Substitutions in a minibinder against a Xanthomonadaceae integrase

The target was a tyrosine-type recombinase/integrase from Xanthomonadaceae, or possibly one domain of it.

Target sequence: MALRAGVVGRCRADRECTNAALRCRHGEAARALEFTILTAARTGMTLGAFPREIDLTAATRTVPGNRMKAKTEHTIPLPAAAIALARPRMERNLLFPNDHSNQPLSENAMLALLKRMGYRHVTVHGFRSTFKDWTSETTDFPDDLSDAALAHRIRDKARAAYKRGTMLEKRRRPMEAWENYFLGRLHT

Starting binder sequence: MNFFVVISEKMPNLQFSKAQKRQSLPYFARIFAVEDEYEDTDDEEERQKFSEEALEIFLEMLREVANQ

Predicted starting complex, target first:
């Protein structure tokens, strides 16, 4: 029991309640929710995700600047499970479309799924808070790194330029650790 | 249900063709990004600006796509 992922990170209720039930579900809302959690994304970033934003070889997603508040394109490292979700979806008009209409999922589809799974106290946005708290409580990663992973604006122009050059590869480790935590993989 | 959800759900019934629906997707992706910013702030002035931005993108979409 002590070898379970629950020994690390005290945001266990959201992870434990959601991971097992979510992976058993069929449908685009379940896959979109899984991708959102694994990448610490906002809802809209997943609803509007295009296959052309995904680089399967580099394991990245690049969001064009016209969808970023800072107006600069933003590149996100993708953990292996997020790549596995994206790989069979590369020929679609959207990464996670409504199955029947090829249109975006409803903006509430993922929240409605959480409610149907019995998690009425959990929101999609809440997983971003869980990621931030988990990073702060269980790792030595600096707050600037977790803020960059959440796509929070860096107001200092000099710091923003410096961090763009080093942040992508630095963010892979916390995203991989987050992946392991969410999926309940064993640690030593 | 917020303002952006109503726009997204009600206005696709404008009888868009398959091609027009596909052409609209980048505009809806931009609207979703603005909706994320709207949800992340409690400042009423910022919320108003984001609402105006979403409406502007939607009107741009109608002008560029619905006139096909």

All structures and binding effects described here were computed, and none was measured.

The first variant carried A29E. In the starting design, A29 of the binder's second helix rested against G48, F50 and R67 of the target. The variant was predicted to engage the target far less strongly than the starting design, which remained the current lead. No reliable binding pose emerged. An alanine this close to a glycine and an aromatic ring probably occupies a tight space, where glutamate would bring both excess bulk and a partly buried charge.

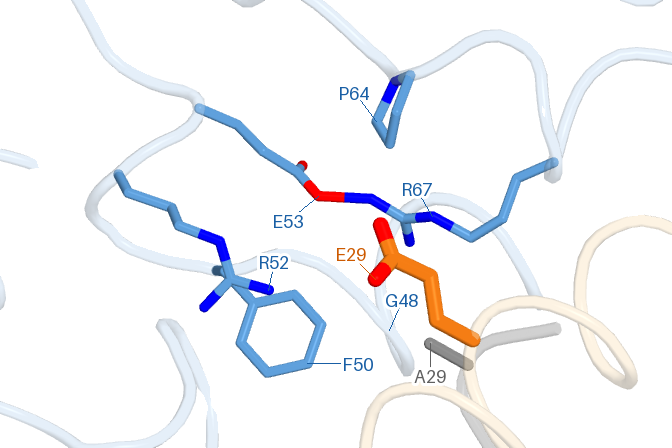
A29E overlaid on the starting pose near target G48, F50 and R67, with the old side chain gray, the new one orange and target residues blue. Only one of the repeated predictions is pictured each time, with dashes for its possible hydrogen bonds; only those that persist from model to model count as bonds in the text.

E9M altered a residue in the binder's first helix that only grazed target S106. Placed in the current lead, it seemed highly unfavorable to predicted binding and was dropped. The binder adopted a different pose, with M9 against target Y119 and V122. An exposed methionine may have favored this competing hydrophobic patch, a reminder that a new contact need not mean a better complex.

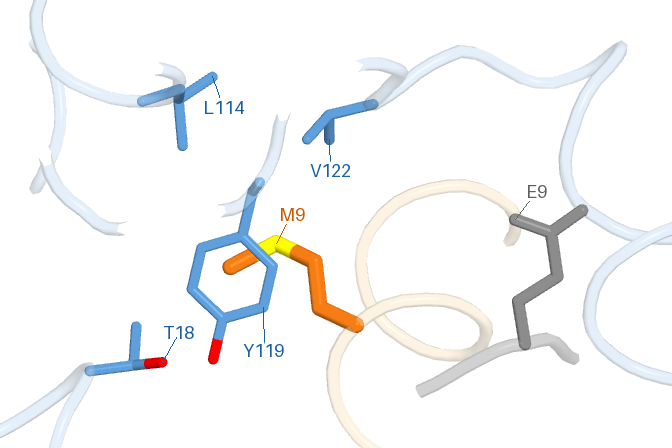
E9M near target Y119 and V122, with the earlier binder superimposed on the variant's pose.

R22S/D40V changed both ends of the binder's second helix. R22 had packed against and hydrogen bonded to target N93, while D40 had formed a salt bridge with target R42. Set against the current lead, the variant showed far inferior computed binding and was discarded. It had no dependable pose. Serine is probably too short to replace arginine here and valine cannot pair with a charge, but the effects of the two could not be separated.

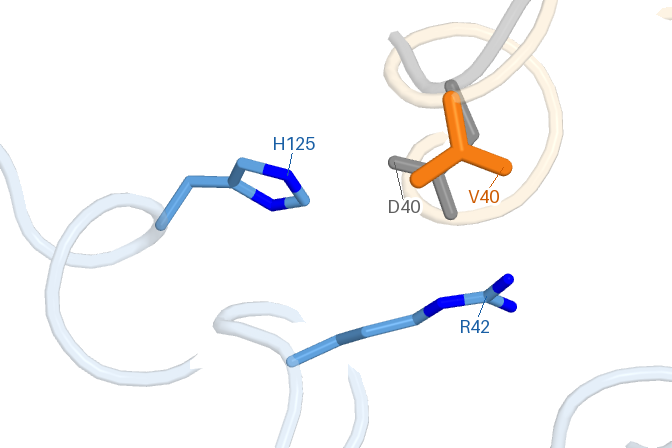
D40V overlaid on the earlier pose near target R42 and H125.

K21E/P26E placed two glutamates in the binder's second helix, where K21 had touched target Q103 and P26 had touched target F50. With these introduced, predicted affinity rose, and the variant became the current lead. E26 kept the contact with F50 and added a salt bridge to target R52, whereas E21 had no consistent partner. Elsewhere, binder F4 reached target P104, and binder E35 stopped packing against target E107. The salt bridge was a plausible source of the gain, as was removing a proline from a helix, although neither substitution was tested alone.

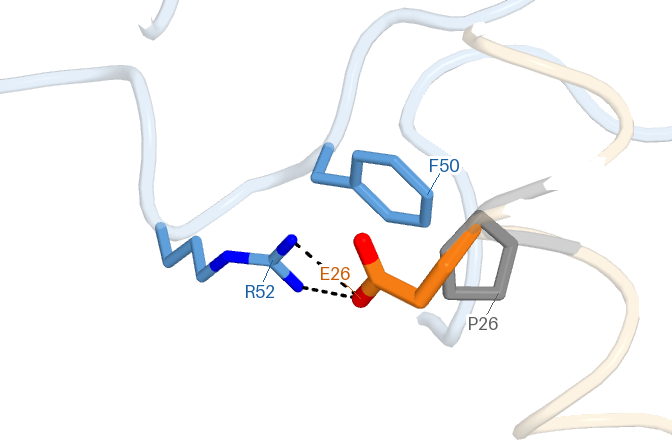
P26E beside target F50 and R52.

R30E/A33G involved neighboring turns of the same helix. Binder R30 had lain against target N66 and R67, and binder A33 against R67. The mutant was expected to bind far less avidly than the current lead and was not kept. No convincing pose was found. Glutamate might look like a good partner for R67, but any such benefit may have been outweighed by lost packing or by glycine's tendency to loosen a helix.

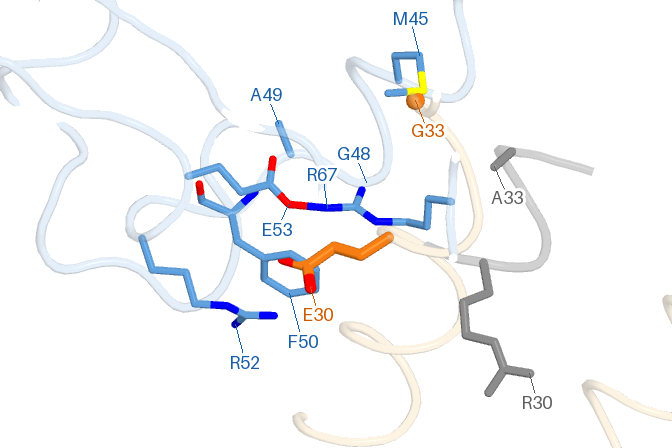
R30E/A33G overlaid on the earlier pose near target G48, F50 and R67.

In L25N/L55R, binder L25 had packed among target F50, N93, L94 and P104, while L55, in the third helix, had no regular contact with the target. The variant was predicted to engage the target more strongly and took over as the current lead. N25 still touched F50 and L94, and it now hydrogen bonded to target N93 and the backbone of target N102. Binder F28 gained contact with P104, binder E37 lost its salt bridge to target R42, and R55 stayed out of the interface. Asparagine, close to leucine in size, appeared to suit a site that was hydrophobic on one side and polar on the other, though an indirect contribution from R55 remained possible.

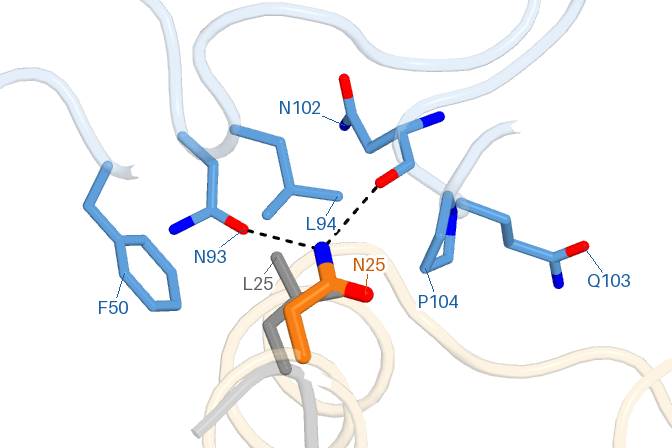
L25N among target F50, N93, L94, N102 and P104.

E26A/E37R replaced two binder glutamates. E26 had contacted target F50 and R52, and E37 had rested on target K69. In the current lead, the pair seemed strongly unfavorable to modelled binding and was rejected. The variant yielded no trustworthy pose. Alanine removed the charge that paired with R52, but the starting design had docked without that pairing. Repulsion between the new arginine and target K69 or R42 may therefore have contributed as well.

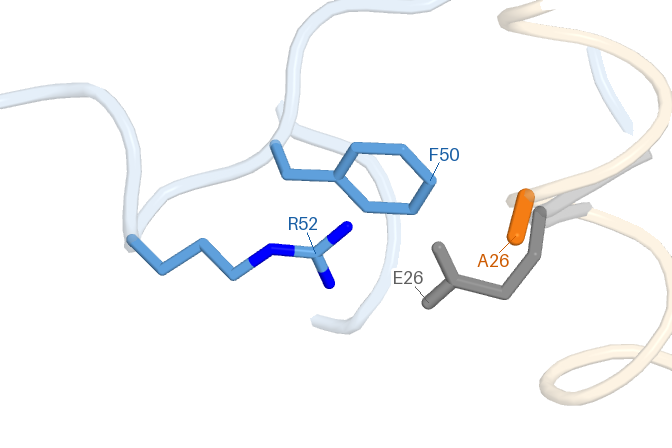
E26A overlaid on the earlier pose near target F50 and R52.

N2E/N25D changed binder N2, which brushed target E107 and N108 from the N-terminal loop, and binder N25, which packed on target F50 and L94 and hydrogen bonded to N93 and N102. Compared with the current lead, its predicted binding proved far inferior, so the lead stood. The binder docked differently, with D25 against target N66 and R67 and salt bridged to the latter, while E2 had no lasting contact. Aspartate lacks asparagine's side-chain hydrogen bond donor and is costly to bury. That would explain why a site accepting neutral leucine and asparagine might exclude it, although N2E could also have played a part.

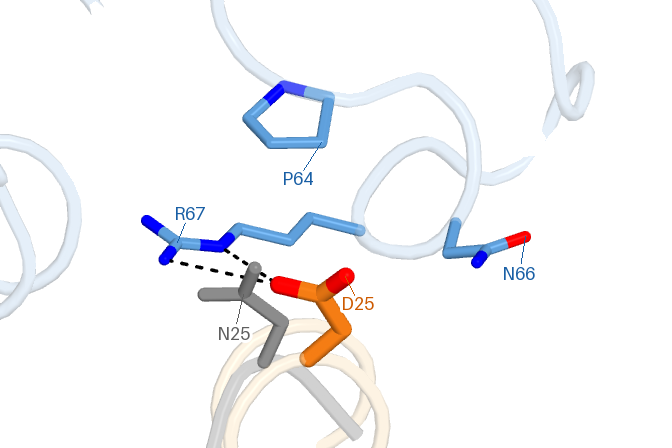
N25D near target P64, N66 and R67, with the earlier binder superimposed on the variant's pose.

F32L/E37M altered binder F32, which covered target G44, L47, P104 and E107, and binder E37, which touched target K69. With both introduced, computed affinity held roughly steady, and the current lead was retained. L32 reached the same residues as phenylalanine, and M37 lay against target M68 and K69. Binder F28 and E35 gained packing on target Q103 and E107, respectively, and binder E53 formed a salt bridge with target K71. These additions brought no clear net benefit, but the result suggested that position 32 did not require an aromatic ring.

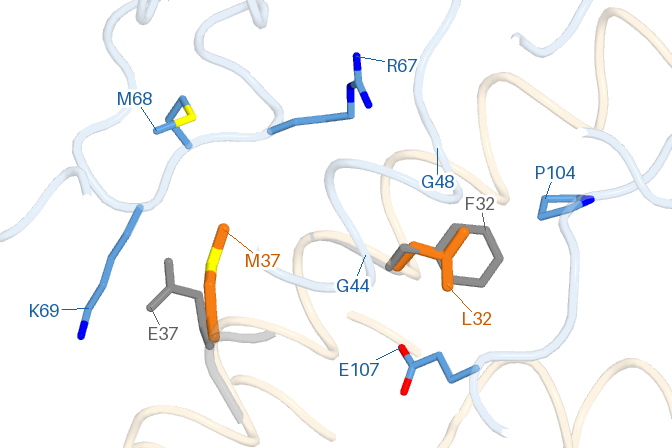
F32L/E37M near target G44, M68, K69, P104 and E107.

D40P replaced the binder aspartate that packed against target R42 and formed a salt bridge with it. The mutant was expected to bind much less avidly than the current lead and was set aside. The pose shifted, and P40 made no stable contact. Proline can disturb a helix, but like the valine tried earlier it also removed the negative charge, so both results were consistent with a need to pair with R42.

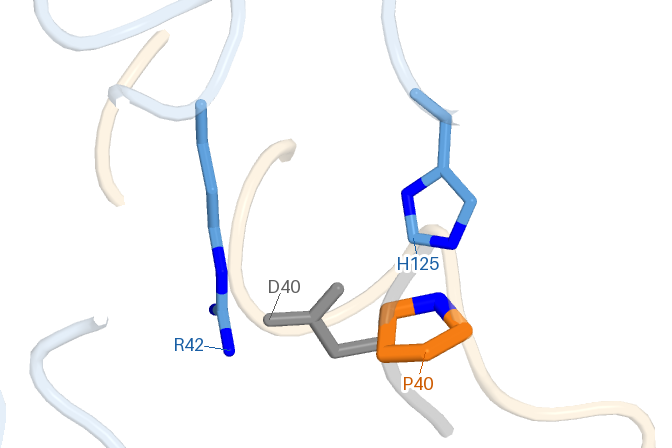
D40P near target R42 and H125.

E26K/A33W reversed the charge of the binder residue contacting target F50 and R52, and enlarged the alanine resting on target R67. The variant was predicted to engage the target far less strongly than the current lead and was abandoned. In a shifted pose, K26 had no regular partner, W33 packed on target K69, and binder E37 lost its own contact with K69. Repulsion from R52 and crowding by tryptophan were both plausible causes.

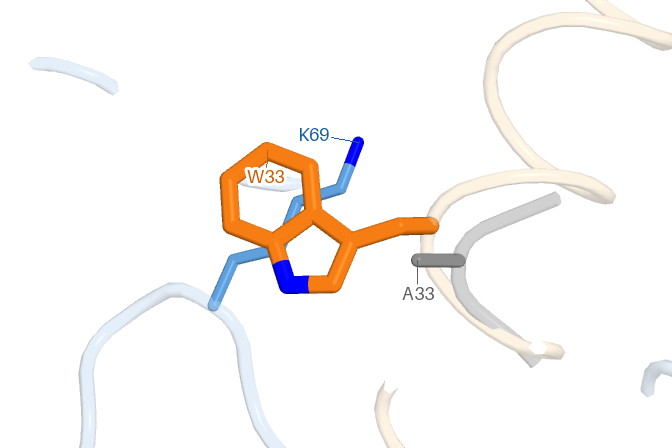
A33W near target K69, with the earlier binder superimposed on the variant's pose.

F4Y/R30F changed binder F4, which sat against target P104, and binder R30, which by now only skimmed target N66 and R67. Together they seemed very unfavorable to predicted binding, and the current lead was unchanged. No pose could be assigned with confidence. The modest contacts of the original residues did not explain so large an effect.

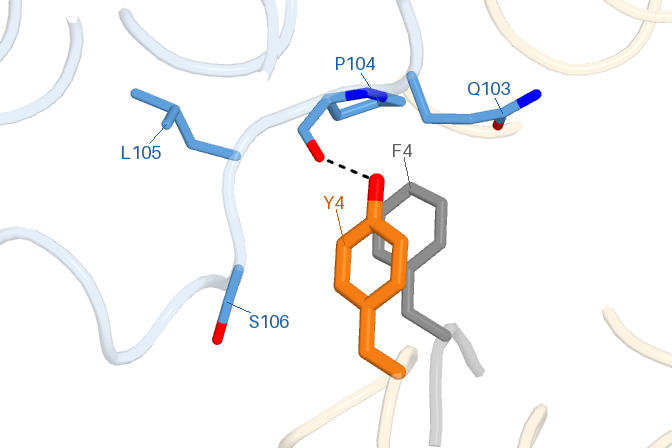
F4Y near target Q103, P104, L105 and S106.

M1Y altered the binder's first residue, which had made only glancing contact with target E107. Set against the current lead, its computed binding was essentially indistinguishable, and it was not adopted. Y1 had no persistent contact, although binder E37 regained its salt bridge with target R42. A loose terminus probably offered little opportunity to seat an aromatic ring.

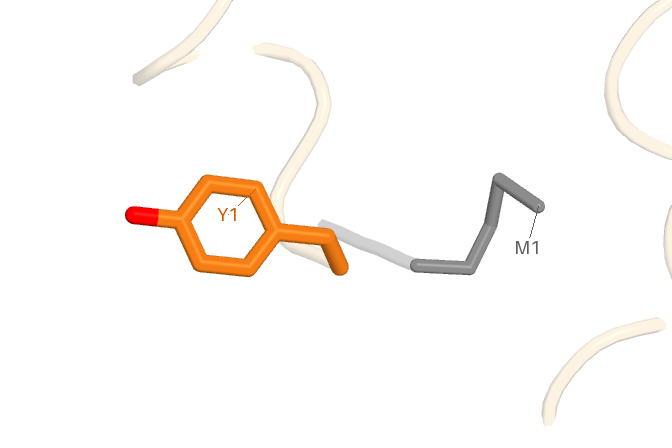
M1Y, with no target residue close enough to be drawn.

E26R changed only the binder glutamate that packed on target F50 and paired with target R52. With it introduced, predicted affinity fell steeply, and the current lead stayed in place. The variant produced no credible pose. Because uncharged proline had allowed docking at this position, the likely problem went beyond a lost salt bridge to a positive charge facing R52, in agreement with the lysine variant.

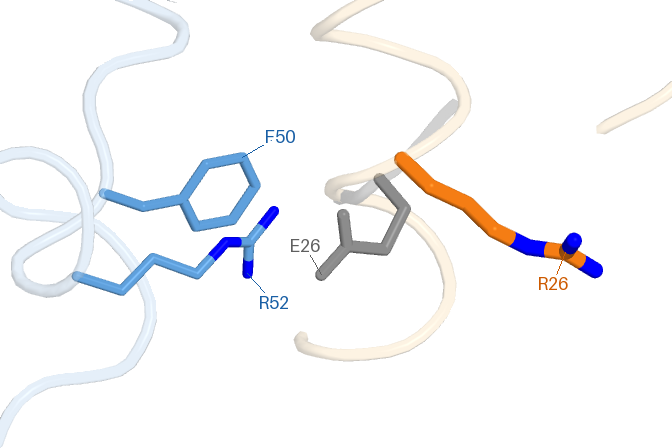
E26R overlaid on the earlier pose near target F50 and R52.

E26D/D36E kept both charges while changing side-chain lengths. Binder E26 had reached target F50 and R52, and binder D36 had packed on target R42 and G44 while hydrogen bonding to the backbone of G44 and M45. The mutant was expected to bind far less avidly than the current lead and was not carried forward. Its pose was unresolved. D26 may have been too short to reach R52, or E36 too long to fit against the backbone. In either case, preserving charge was not enough.

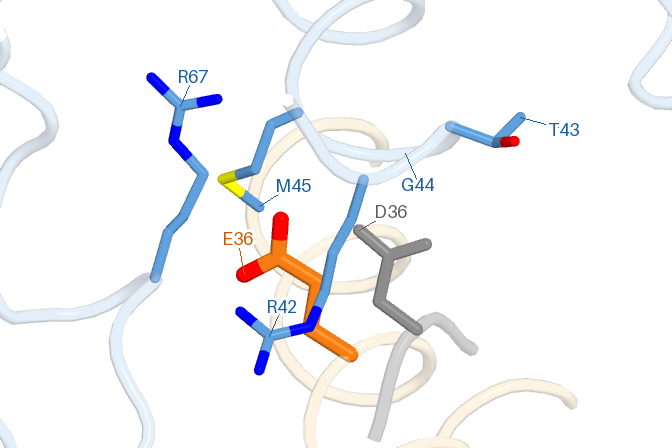
D36E overlaid on the earlier pose near target R42, G44 and M45.

N25L/E26P restored two starting residues of the binder. N25 had hydrogen bonded to target N93 and N102, and E26 had paired with target R52. The variant was predicted to engage the target less strongly than the current lead, which was kept. L25 and P26 recovered their original packing, but the hydrogen bonds and the bridge to R52 disappeared. Binder F28 also left target P104, while binder E37 paired with target R42. Since E21 and R55 were still present, the result supported a joint contribution from N25 and E26 without showing how it was divided.

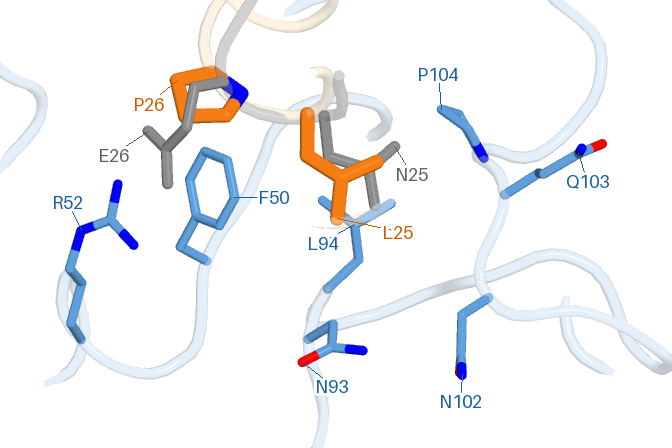
N25L/E26P near target F50, R52, N93, L94 and N102.

F32Q put a polar side chain in place of the binder phenylalanine lying over target G44, L47, P104 and E107. It seemed sharply unfavorable to modelled binding and was not retained. The binder took another pose, in which Q32 packed on target T123 and H125 and hydrogen bonded to the backbone of V124 and H125. Given the earlier tolerance of leucine, the original site probably needed a substantial hydrophobic side chain.

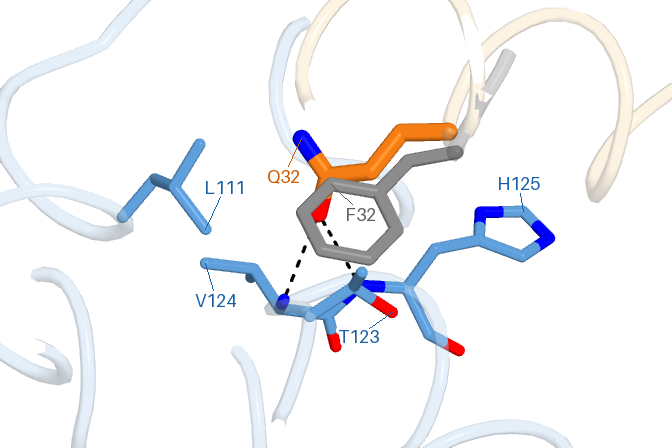
F32Q near target T123, V124 and H125, with the earlier binder superimposed on the variant's pose.

P12R changed a proline in the binder's first helix that had no consistent contact with the target. Set against the current lead, the variant showed superior predicted binding and replaced it. R12 packed on target Q103, hydrogen bonded to the backbone of target P104 and L105, and formed a salt bridge with target E107. Binder S8 also gained a hydrogen bond to E107, binder E37 paired with target R42 again, and binder F4 left P104. Arginine's reach and hydrogen bond donors probably suited the exposed carbonyls and acidic side chain of this loop, and removing proline may also have helped the helix.

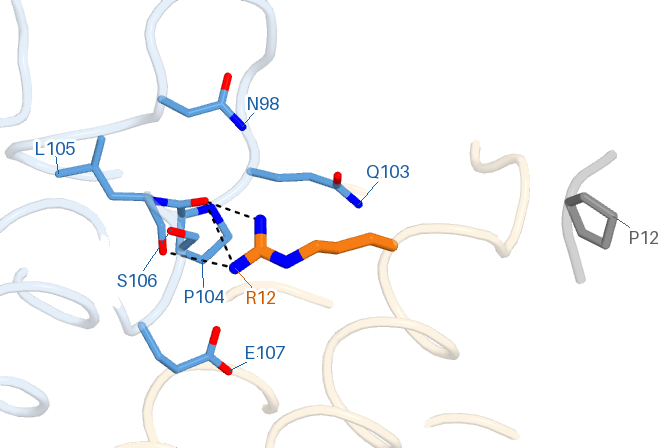
P12R near target Q103, P104, L105 and E107, with the earlier binder superimposed on the variant's pose.

The best design overall carried P12R/K21E/L25N/P26E/L55R. It was predicted to bind far better than the starting design, with a confidently modelled interface.

Final binder sequence: MNFFVVISEKMRNLQFSKAQERQSNEYFARIFAVEDEYEDTDDEEERQKFSEEAREIFLEMLREVANQ

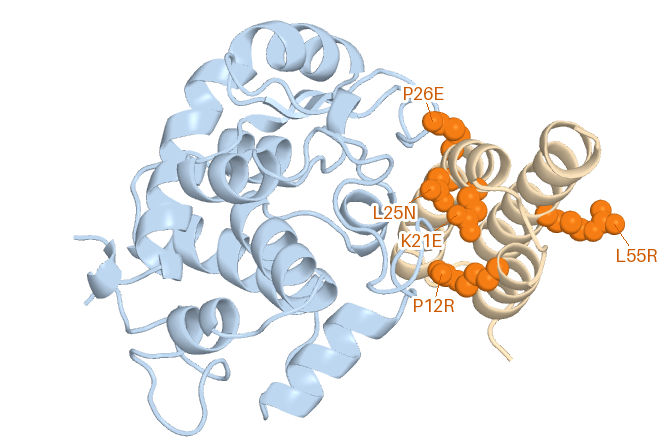
The final complex, with the target pale blue, the binder pale orange and side chains that differ from the start shown as orange spheres.

For this target, the predictions favored an interface carried by the binder's second helix, with a closely fitted center and polar anchors on either side. The center called for a small residue at binder position 29, against target G48, F50 and R67, and a hydrophobic one at 32, phenylalanine or leucine, over target L47 and P104. Alanine at 33 and arginine at 30 were best left alone, though they were changed only in pairs of substitutions. On one side, the models favored a neutral amide at binder position 25 for target N93 and N102, and glutamate at 26 for target R52. On the other, they favored keeping binder D36 against the backbone of target G44 and M45, and D40 paired with target R42. From the first helix, arginine at 12 suited the target loop from Q103 to E107. Evidence for any separate benefit from binder E21 or R55 was lacking.

The predictions argued against charge at binder position 29 and probably 25, positive charge at 26, a polar residue at 32, proline at 40 and methionine at 9. They also called for caution in resizing the acidic anchors, and in valuing new contacts that came at the price of the established pose.